# Fitting a minibinder to the loops of a bacterial acyltransferase

The surface covered by this binder consists mostly of loops and is rich in proline. It offers an exposed phenylalanine, several backbone groups available for hydrogen bonding, and an aspartate at one edge. The target is a bacterial 1-acyl-sn-glycerol-3-phosphate acyltransferase, and the binder is an 86-residue helical miniprotein.

Target sequence: MADRAYRLANWAFRRVLTWFADWQVEGQEHVPPFGPLIVIANHLSNLDPPLLAVSIPRRLHFVAKRTLFRWGLGVFLRAYGAYPVDRDGADTPAMLWALRLLRQDGTLVVFPEGHRNPQRGMRRGQPGLALLALKAQAPILPVGITGTEHLGPLWRVAFPTGRLRVRIGQPFTLPHWEGKLAREQLQALTDMAMERVAQLLPPGYRGVYGGATAGKKGATGL

Starting binder: MLRLRESFNRYIVRYFRSYRRRLDRDEADARRFRRWVATLAAQFPGVDFDPDDPDAQRDYLRRNREFFRRLLSDEEYDELLRLYRR

Folding the sequences together gives this model.
Amino acid sequence: MADRAYRLANWAFRRVLTWFADWQVEGQEHVPPFGPLIVIANHLSNLDPPLLAVSIPRRLHFVAKRTLFRWGLGVFLRAYGAYPVDRDGADTPAMLWALRLLRQDGTLVVFPEGHRNPQRGMRRGQPGLALLALKAQAPILPVGITGTEHLGPLWRVAFPTGRLRVRIGQPFTLPHWEGKLAREQLQALTDMAMERVAQLLPPGYRGVYGGATAGKKGATGL
Amino acid sequence: MLRLRESFNRYIVRYFRSYRRRLDRDEADARRFRRWVATLAAQFPGVDFDPDDPDAQRDYLRRNREFFRRLLSDEEYDELLRLYRR
């Protein structure tokens, strides 16, 4: 049942994307074919989750703000693969759910910034990403999204316009770690992961990670 | 505490078990598994796992046999080795 809603919604959204938008995806060949996977991306718009779902050839699962799980929308979101989360602090049920999903070879999308930013420019990622990746021992797939910042209202899912680009980077892993990591170490690992996302984006989208290529000044720089 | 080779080996076991769960596995699935493991090896500096040489990859699995047999049954380990036959 859940997969039918996911497939139908994505089929419909693909039709809408091809009719109204200039949608292009790069790097689909980088997506690991099976096993647990954490997809991370910058977040510009409510359309980012379904855009990723039609761009990445895996069954994706999401977390979404608990307040969205109201009545009929809540039924749809659960069928699509979203799990309700509180964004104001530690959410132990969401972490346990995510770990169970990943243990079952599921794919979870995380927007480490914690909320969308239609002004472009990445904000600092939340350290929970690193904790999840270490506990699940799952690879991270960085993805850059551009063009959705002007598609703010949710009804735009029926009428997406503009040049929409999804760039899928090389997957990477965090090393196996025994013991506890301090918050500062978790933050540093999260920042390293988000720099991989920033490298997939034009400079105007990079925000606090704008120095992601500073030490690697163009191919001609020494 | 942090061992890059051990981490790589644990990922191999994890993805091999994921591969085994797939129904109707064929040669295309085996090729995807091998390619993914080779891609993963690039993330672990110092791991001697040549992405273009299946014999070297099989030899790696044999050199690390004691590790893999702690996590895999004899049948599972033999199946893993068979993925890297010529």
């Amino acid at each position: 049942m859940a997969d039918r809603a996911y497939r139908l919604a994505n089929w419909a959204f693909r039709r809408v994307l091809t009719w109204f938008a200039d949608w292009q995806v790069e790097g689909q060949e980088h997506v690991p074919p099976f096993g647990p996977l954490i997809v991370i991306a910058n977040h510009l718009s409510n359309l980012d989750p379904p855009l990723l779902a039609v761009s990445i050839p895996r069954r994706l699962h999401f977390v979404a703000k608990r307040t969205l799980f109201r009545w009929g929308l809540g039924v749809f979101l659960r069928a699509y693969g979203a799990y309700p989360v509180d964004r104001d602090g530690a959410d132990t049920p969401a972490m346990l759910w995510a770990l169970r999903l990943l243990r079952q070879d599921g794919t979870l999308v995380v927007f480490p910034e914690g909320h969308r930013n239609p002004q472009r420019g990445m904000r600092r990622g939340q350290p929970g990403l690193a904790l999840l990746a270490l506990k699940a021992q799952a690879p991270i797939l960085p993805v850059g999204i551009t063009g959705t910042e002007h598609l703010g209202p949710l009804w735009r899912v029926a009428f997406p316009t503009g040049r929409l680009r999804v760039r899928i980077g090389q997957p990477f892993t965090l090393p196996h770690w025994e013991g506890k990591l301090a918050r500062e170490q978790l933050q540093a690992l999260t920042d390293m992961a988000m720099e991989r996302v920033a490298q997939l984006l034009p400079p105007g989208y990079r925000g606090v990670y704008g120095g992601a290529t500073a030490g690697k000044k163009g191919a001609t720089g020494l | 505490m942090l061992r890059l080779r051990e981490s790589f080996n644990r990922y191999i076991v994890r993805y091999f078990r994921s591969y085994r769960r797939r129904l109707d596995r064929d040669e295309a699935d085996a090729r995807r598994f091998r390619r993914w493991v080779a891609t993963l090896a690039a993330q672990f500096p110092g791991v001697d796992f040549d992405p273009d040489d299946p014999d070297a990859q099989r030899d790696y699995l044999r050199r690390n046999r004691e590790f893999f047999r702690r996590l895999l049954s004899d049948e599972e380990y033999d199946e893993l080795l068979r993925l890297y036959r010529r």

Initially, the binder's first helix runs past target residues F34 to P36, D105, Q137 and T173 to H176. Its second helix meets target P32 to F34, P139, P171 and F172. Each mutant is built on the running best and compared with it.

Nothing here is measured: all structures and effects on binding are computational predictions.

## Mutant 1: L2E

Binder L2 sits in the N-terminal loop and has no stable contact with the target. It seems that L2E, placed in the starting design, is inconsequential for predicted binding. Glutamate also finds no partner, so the added charge probably just faces solvent. The edit is not kept.

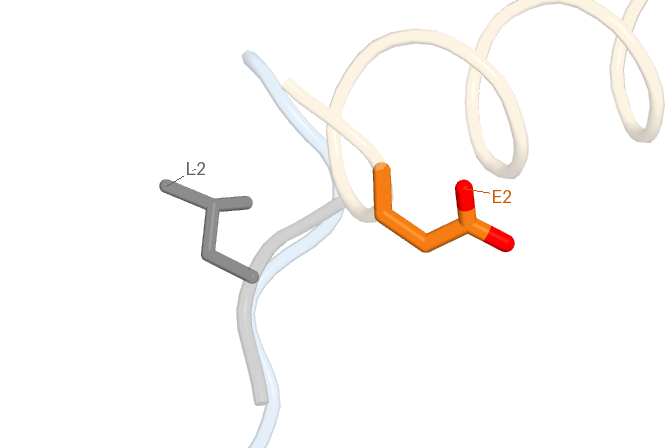
L2E, with the old side chain in gray and the new in orange; target residues, blue in these close-ups, are too distant to appear. The close-ups each come from a single predicted structure, whose polar contacts are dashed; the text goes by what most predictions agree on, which may be fewer bonds.

## Mutant 2: W36M

Binder W36, in the second helix, lies against target P32, P33, P139 and P171. The computed annotation for W36M is affinity-neutral. Methionine retains only P32, while binder T39 picks up P171. Proline rings are good partners for aromatic side chains, yet this tryptophan appears dispensable. The starting design stands.

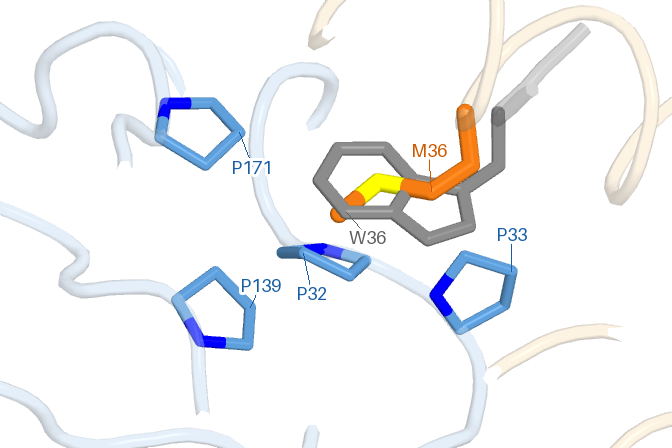
W36M beside target P32, P33, P139 and P171.

## Mutant 3: W36F, A38F, E66R

Of these binder positions, only W36 has steady target contacts, with the same prolines; A38 is in the second helix and E66 in the third. Together, the edits are predicted to make the binder bind no differently. F36 rests on target P32 and P171, while F38 and R66 engage nothing, again suggesting latitude at position 36. None is carried forward.

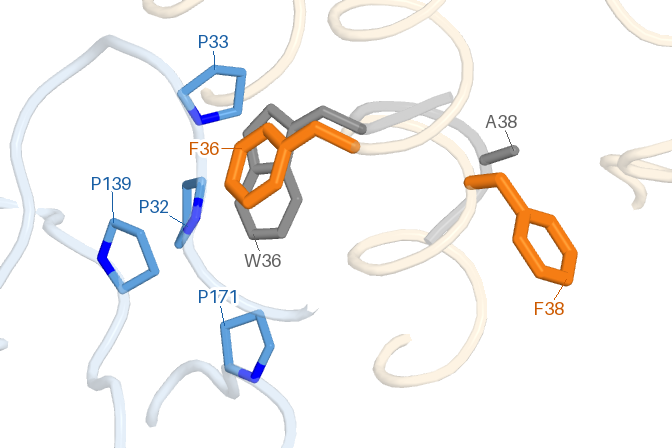
W36F and A38F, with target P32, P33, P139 and P171.

## Mutant 4: Y15R

Binder Y15, in the first helix, nestles against target F34, G35 and P139 and hydrogen-bonds to the backbone of P36. If we introduce Y15R, we see far looser predicted binding. The mutant cannot be placed reliably on the target. Tyrosine combines a flat nonpolar face with a hydroxyl, and a flexible, charged arginine presumably cannot fill the same niche. Y15 stays.

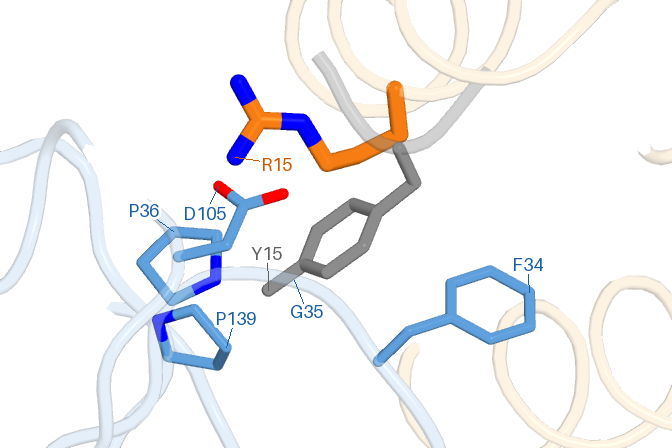
Y15R among target F34, G35, P36, D105 and P139.

## Mutant 5: R32W

Binder R32, in the second helix, leans on target P33. The modelling reads R32W as a probable gain in affinity. Tryptophan spans target P32, P33 and F34, and binder S18 also meets F34, although binder R14 loses its hydrogen bond to the target R103 backbone. The broad indole likely covers this nonpolar ridge better than arginine can. This mutant becomes the running best.

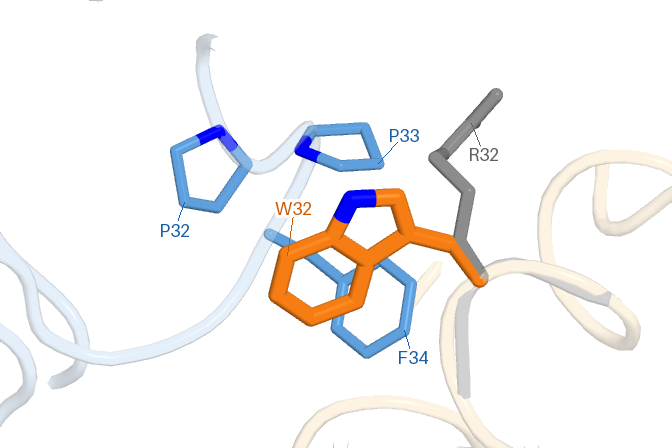
R32W alongside target P32, P33 and F34.

## Mutant 6: Y11S, W32I, F44H

Binder Y11, in the first helix, contacts target Q137; W32 covers target P32 to F34; and F44, in the loop after the second helix, has no lasting partner. This combination appears unfavorable to modelled binding. S11 and H44 only graze target T173, and I32 keeps P33 and F34 but loses P32. Binder R14 and Y15 also give up contacts, despite gains by E6 and S7 around target H176. Reduced aromatic coverage is a plausible cause, but no single edit can be blamed. All are dropped.

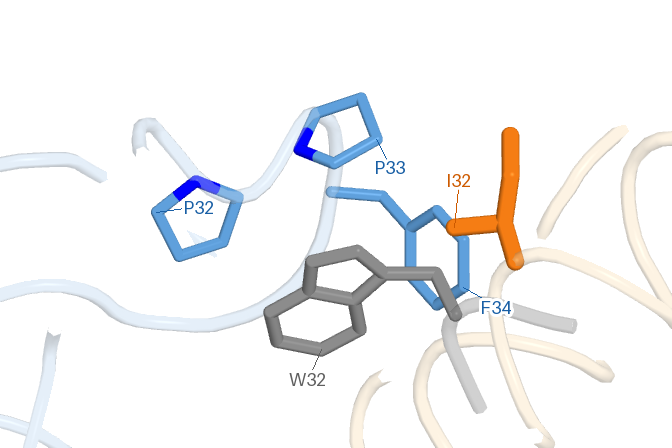
W32I, one of this mutant's edits, with target P32, P33 and F34.

## Mutant 7: D29E

Binder D29, in the second helix, just brushes target F34. The predicted annotation for D29E is strongly affinity-reducing. No dependable pose emerges. A carboxylate reaching farther toward a nonpolar ring could be costly, but the slight original contact does not explain so large an effect. The edit is discarded.

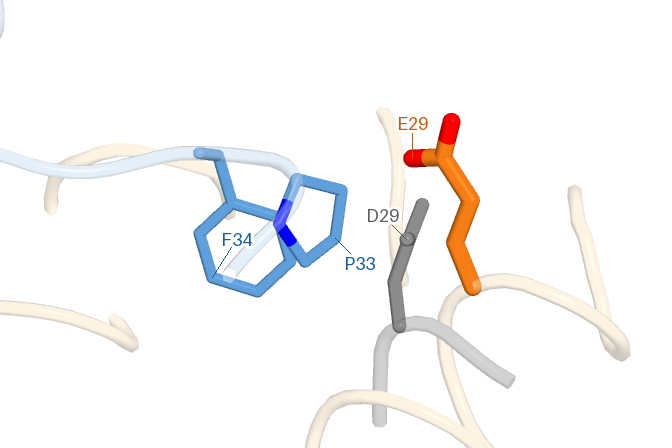
D29E near target P33 and F34.

## Mutant 8: Q43M

Binder Q43, late in the second helix, makes only glancing contact with target T173 in the running best. With Q43M, the binder is expected to bind about as well as before. Methionine settles against target T173 and P175, and binder L4 reaches H176. The added packing may simply offset the loss of a polar amide at the interface edge. Q43 remains.

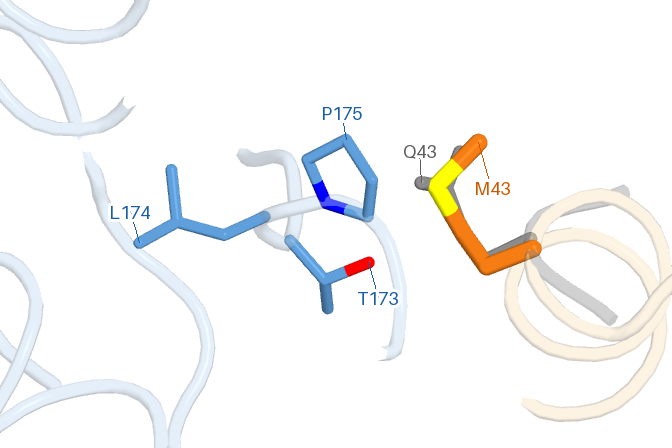
Q43M next to target T173, L174 and P175.

## Mutant 9: L4S

Binder L4, at the start of the first helix, has no persistent target contact. Introducing L4S gives looser binding in the prediction. Serine has no partner either, but the pose shifts: binder Y19 gains target G35 and D105, while R14 and Y15 lose packing against P36, and R14 loses its bond to the L102 backbone. Any effect seems indirect, since contacts at position 4 do not account for it. Leucine is retained.

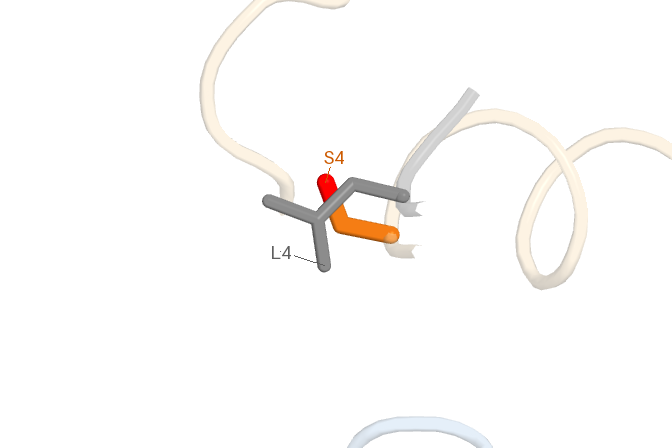
L4S, with no target residue near enough to be drawn.

## Mutant 10: Y11W

Binder Y11 rests against target Q137. The computed reading of Y11W is probably no real difference in affinity. Tryptophan extends to target A138 and T173, while binder S7 stops packing against H176. The site apparently accommodates a larger ring without rewarding it, and the running best is unchanged.

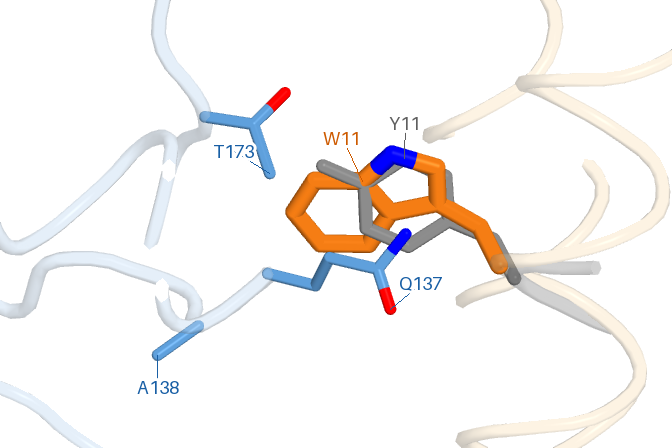
Y11W with target Q137, A138 and T173.

## Mutant 11: W36F

In the running best, binder W36 contacts target P139 and P171. It seems that W36F alone has little consequence for predicted binding. Phenylalanine keeps both prolines, with small rearrangements along the binder's first helix. As with methionine earlier, a smaller hydrophobic side chain appears sufficient. The edit is not adopted.

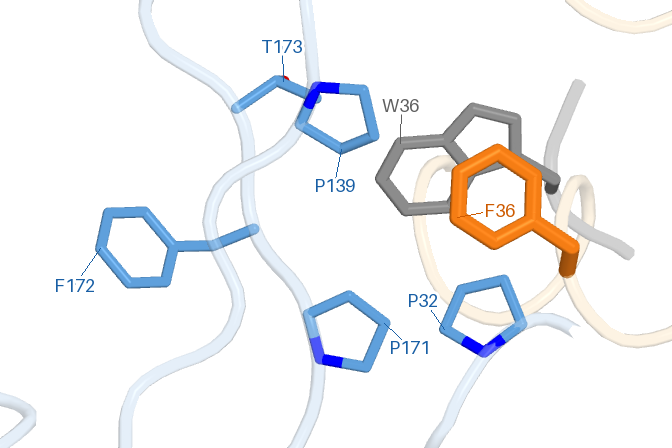
W36F near target P32, P139, P171, F172 and T173.

## Mutant 12: R22V

Binder R22, in the loop following the first helix, lies against target F34. The modelled annotation for R22V is affinity-neutral. Valine preserves that contact, though binder Y15 loses its packing with target P36. Arginine probably contributes here through its hydrocarbon portion more than its charge. R22 stays.

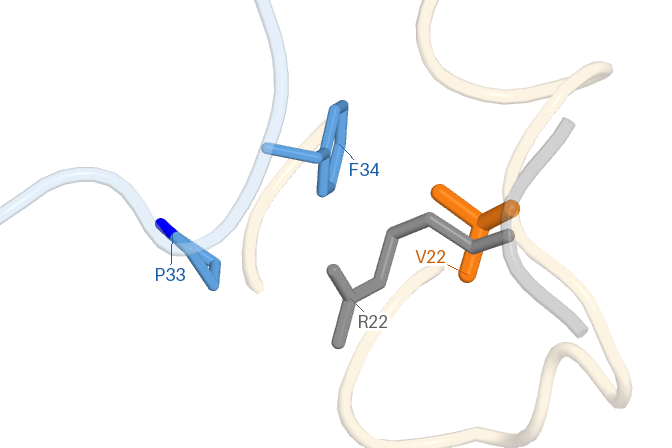
R22V beside target P33 and F34.

## Mutant 13: L4Q

Binder L4 still has no steady partner on the target. L4Q is predicted to make the binder bind worse. Glutamine skims target H176, while binder R21 loses its salt bridge to target D105 and binder S18 loses contact with F34. Both polar replacements fare worse, so leucine's nonpolar character may help seat the first helix, though the mechanism is unclear. The edit is dropped.

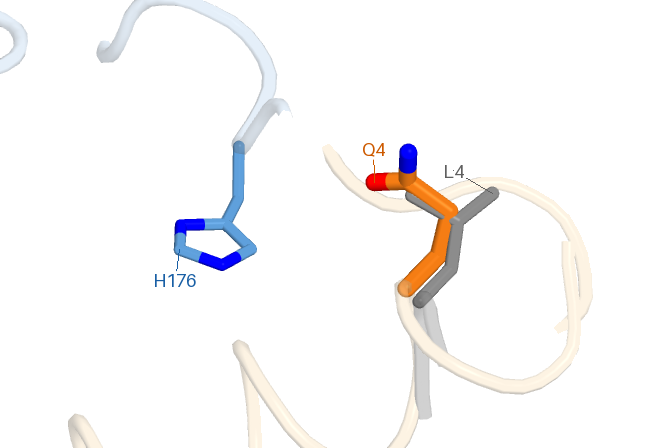
L4Q near target H176.

## Mutant 14: F44Y

Binder F44, just beyond the second helix, makes no regular contact with the target. If we introduce F44Y, we see tighter computed binding. Tyrosine hydrogen-bonds to target T173 and packs against P175. Binder L4 and S7 also meet P175, and S7 bonds to the H176 backbone. The added hydroxyl likely anchors the ring and helps this end of the binder close around the target loop. F44Y joins R32W in the running best.

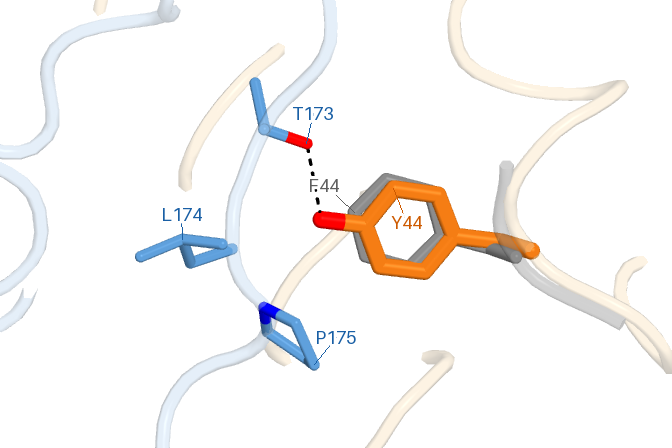
F44Y with target T173, L174 and P175.

## Mutant 15: Y19L, D29M, L40T

Binder Y19, in the first helix, contacts target F34, which binder D29 only brushes. Binder L40, in the second helix, rests on target T173. The prediction for this set is a probable gain in affinity. L19 keeps the F34 contact, and binder M29 and F33 now join it. T40 scarcely reaches T173, and binder W36 leaves target P139 and P171.

A more hydrophobic enclosure of F34 is a reasonable explanation, although no edit is tested alone. Methionine's fit also suggests that length alone is not the trouble with glutamate at position 29. All three edits enter the running best.

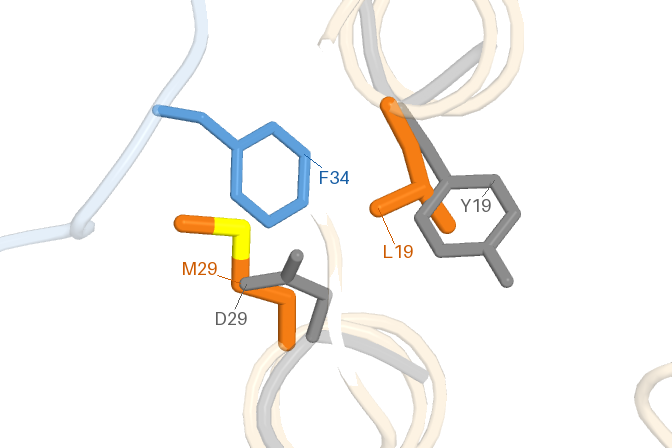
Y19L and D29M around target F34.

## Mutant 16: R22M

Binder R22 continues to flank target F34. Placed in the running best, R22M seems inconsequential for modelled binding. Methionine holds the same contact, and binder M29 additionally reaches target P33. As with valine, any of these side chains seems to supply enough nonpolar surface. The edit is not kept.

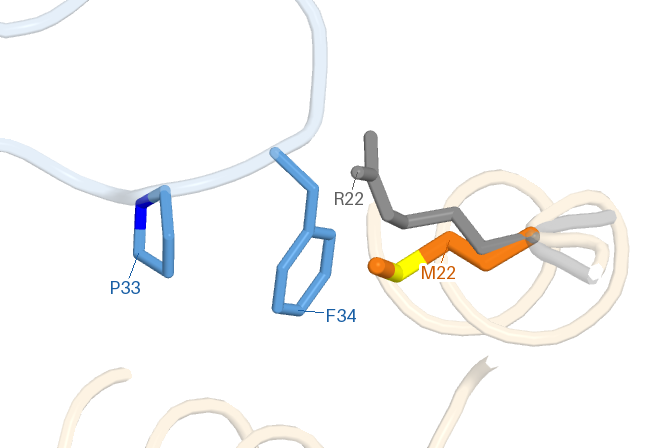
R22M beside target P33 and F34.

## Mutant 17: T39L

Binder T39, in the second helix, has no consistent target contact. The predicted annotation for T39L is affinity-neutral. Leucine reaches target Q170, binder R35 bonds to the backbone of target E29, and binder W36 meets P32 and P139. Meanwhile, binder Y15 loses target F34 and G35, and R14 loses its bond to R103. Gains on one helix may cancel losses on the other, and T39 remains.

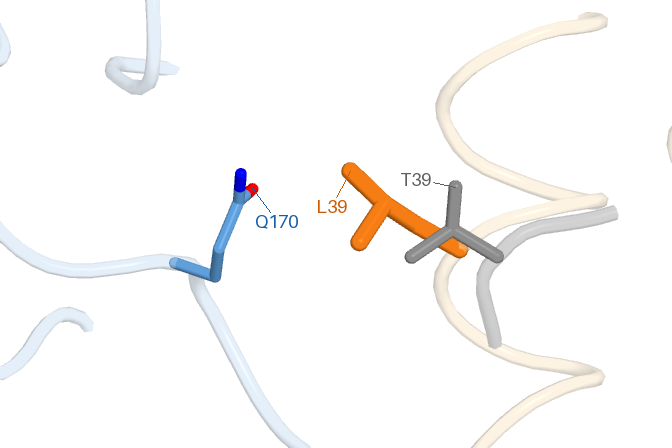
T39L next to target Q170.

## What this target wants from a binder

The best design overall is mutant 15, carrying Y19L, D29M, R32W, L40T and F44Y. Its predicted binding is far better than that of the starting design, and its interface is modelled with confidence.

Final binder: MLRLRESFNRYIVRYFRSLRRRLDRDEAMARWFRRWVATTAAQYPGVDFDPDDPDAQRDYLRRNREFFRRLLSDEEYDELLRLYRR

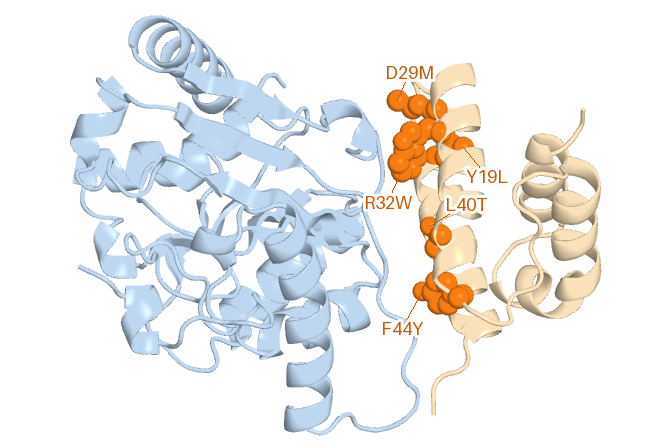
The final complex, with the target pale blue, the binder pale orange and side chains that differ from the start as orange spheres.

The predictions favor nonpolar coverage of the target's P32 to F34 ridge. Tryptophan at binder position 32 spans it, while binder Y15, L19, M29 and F33 gather around target F34. Y15 also bonds to the target P36 backbone, making tyrosine a good match there.

Polar contacts flank this core. Binder R14 and R21 form salt bridges with target D105, and R14 bonds to the backbones of target L102 and R103, though neither arginine is tested by an edit. On the other side, the predictions favor tyrosine at binder position 44, which engages target T173 and P175, while binder S7 and Y11 bond to the same loop's backbone.

Binder position 11 accepts tyrosine or tryptophan, and positions 22, 36, 39 and 43 tolerate the hydrophobic substitutions tried without predicted gain, even when contacts are added. The changes to avoid, by these predictions, are arginine at 15, glutamate at 29, polar replacements for L4, and the combined replacement of the aromatic residues at 11, 32 and 44 with smaller side chains.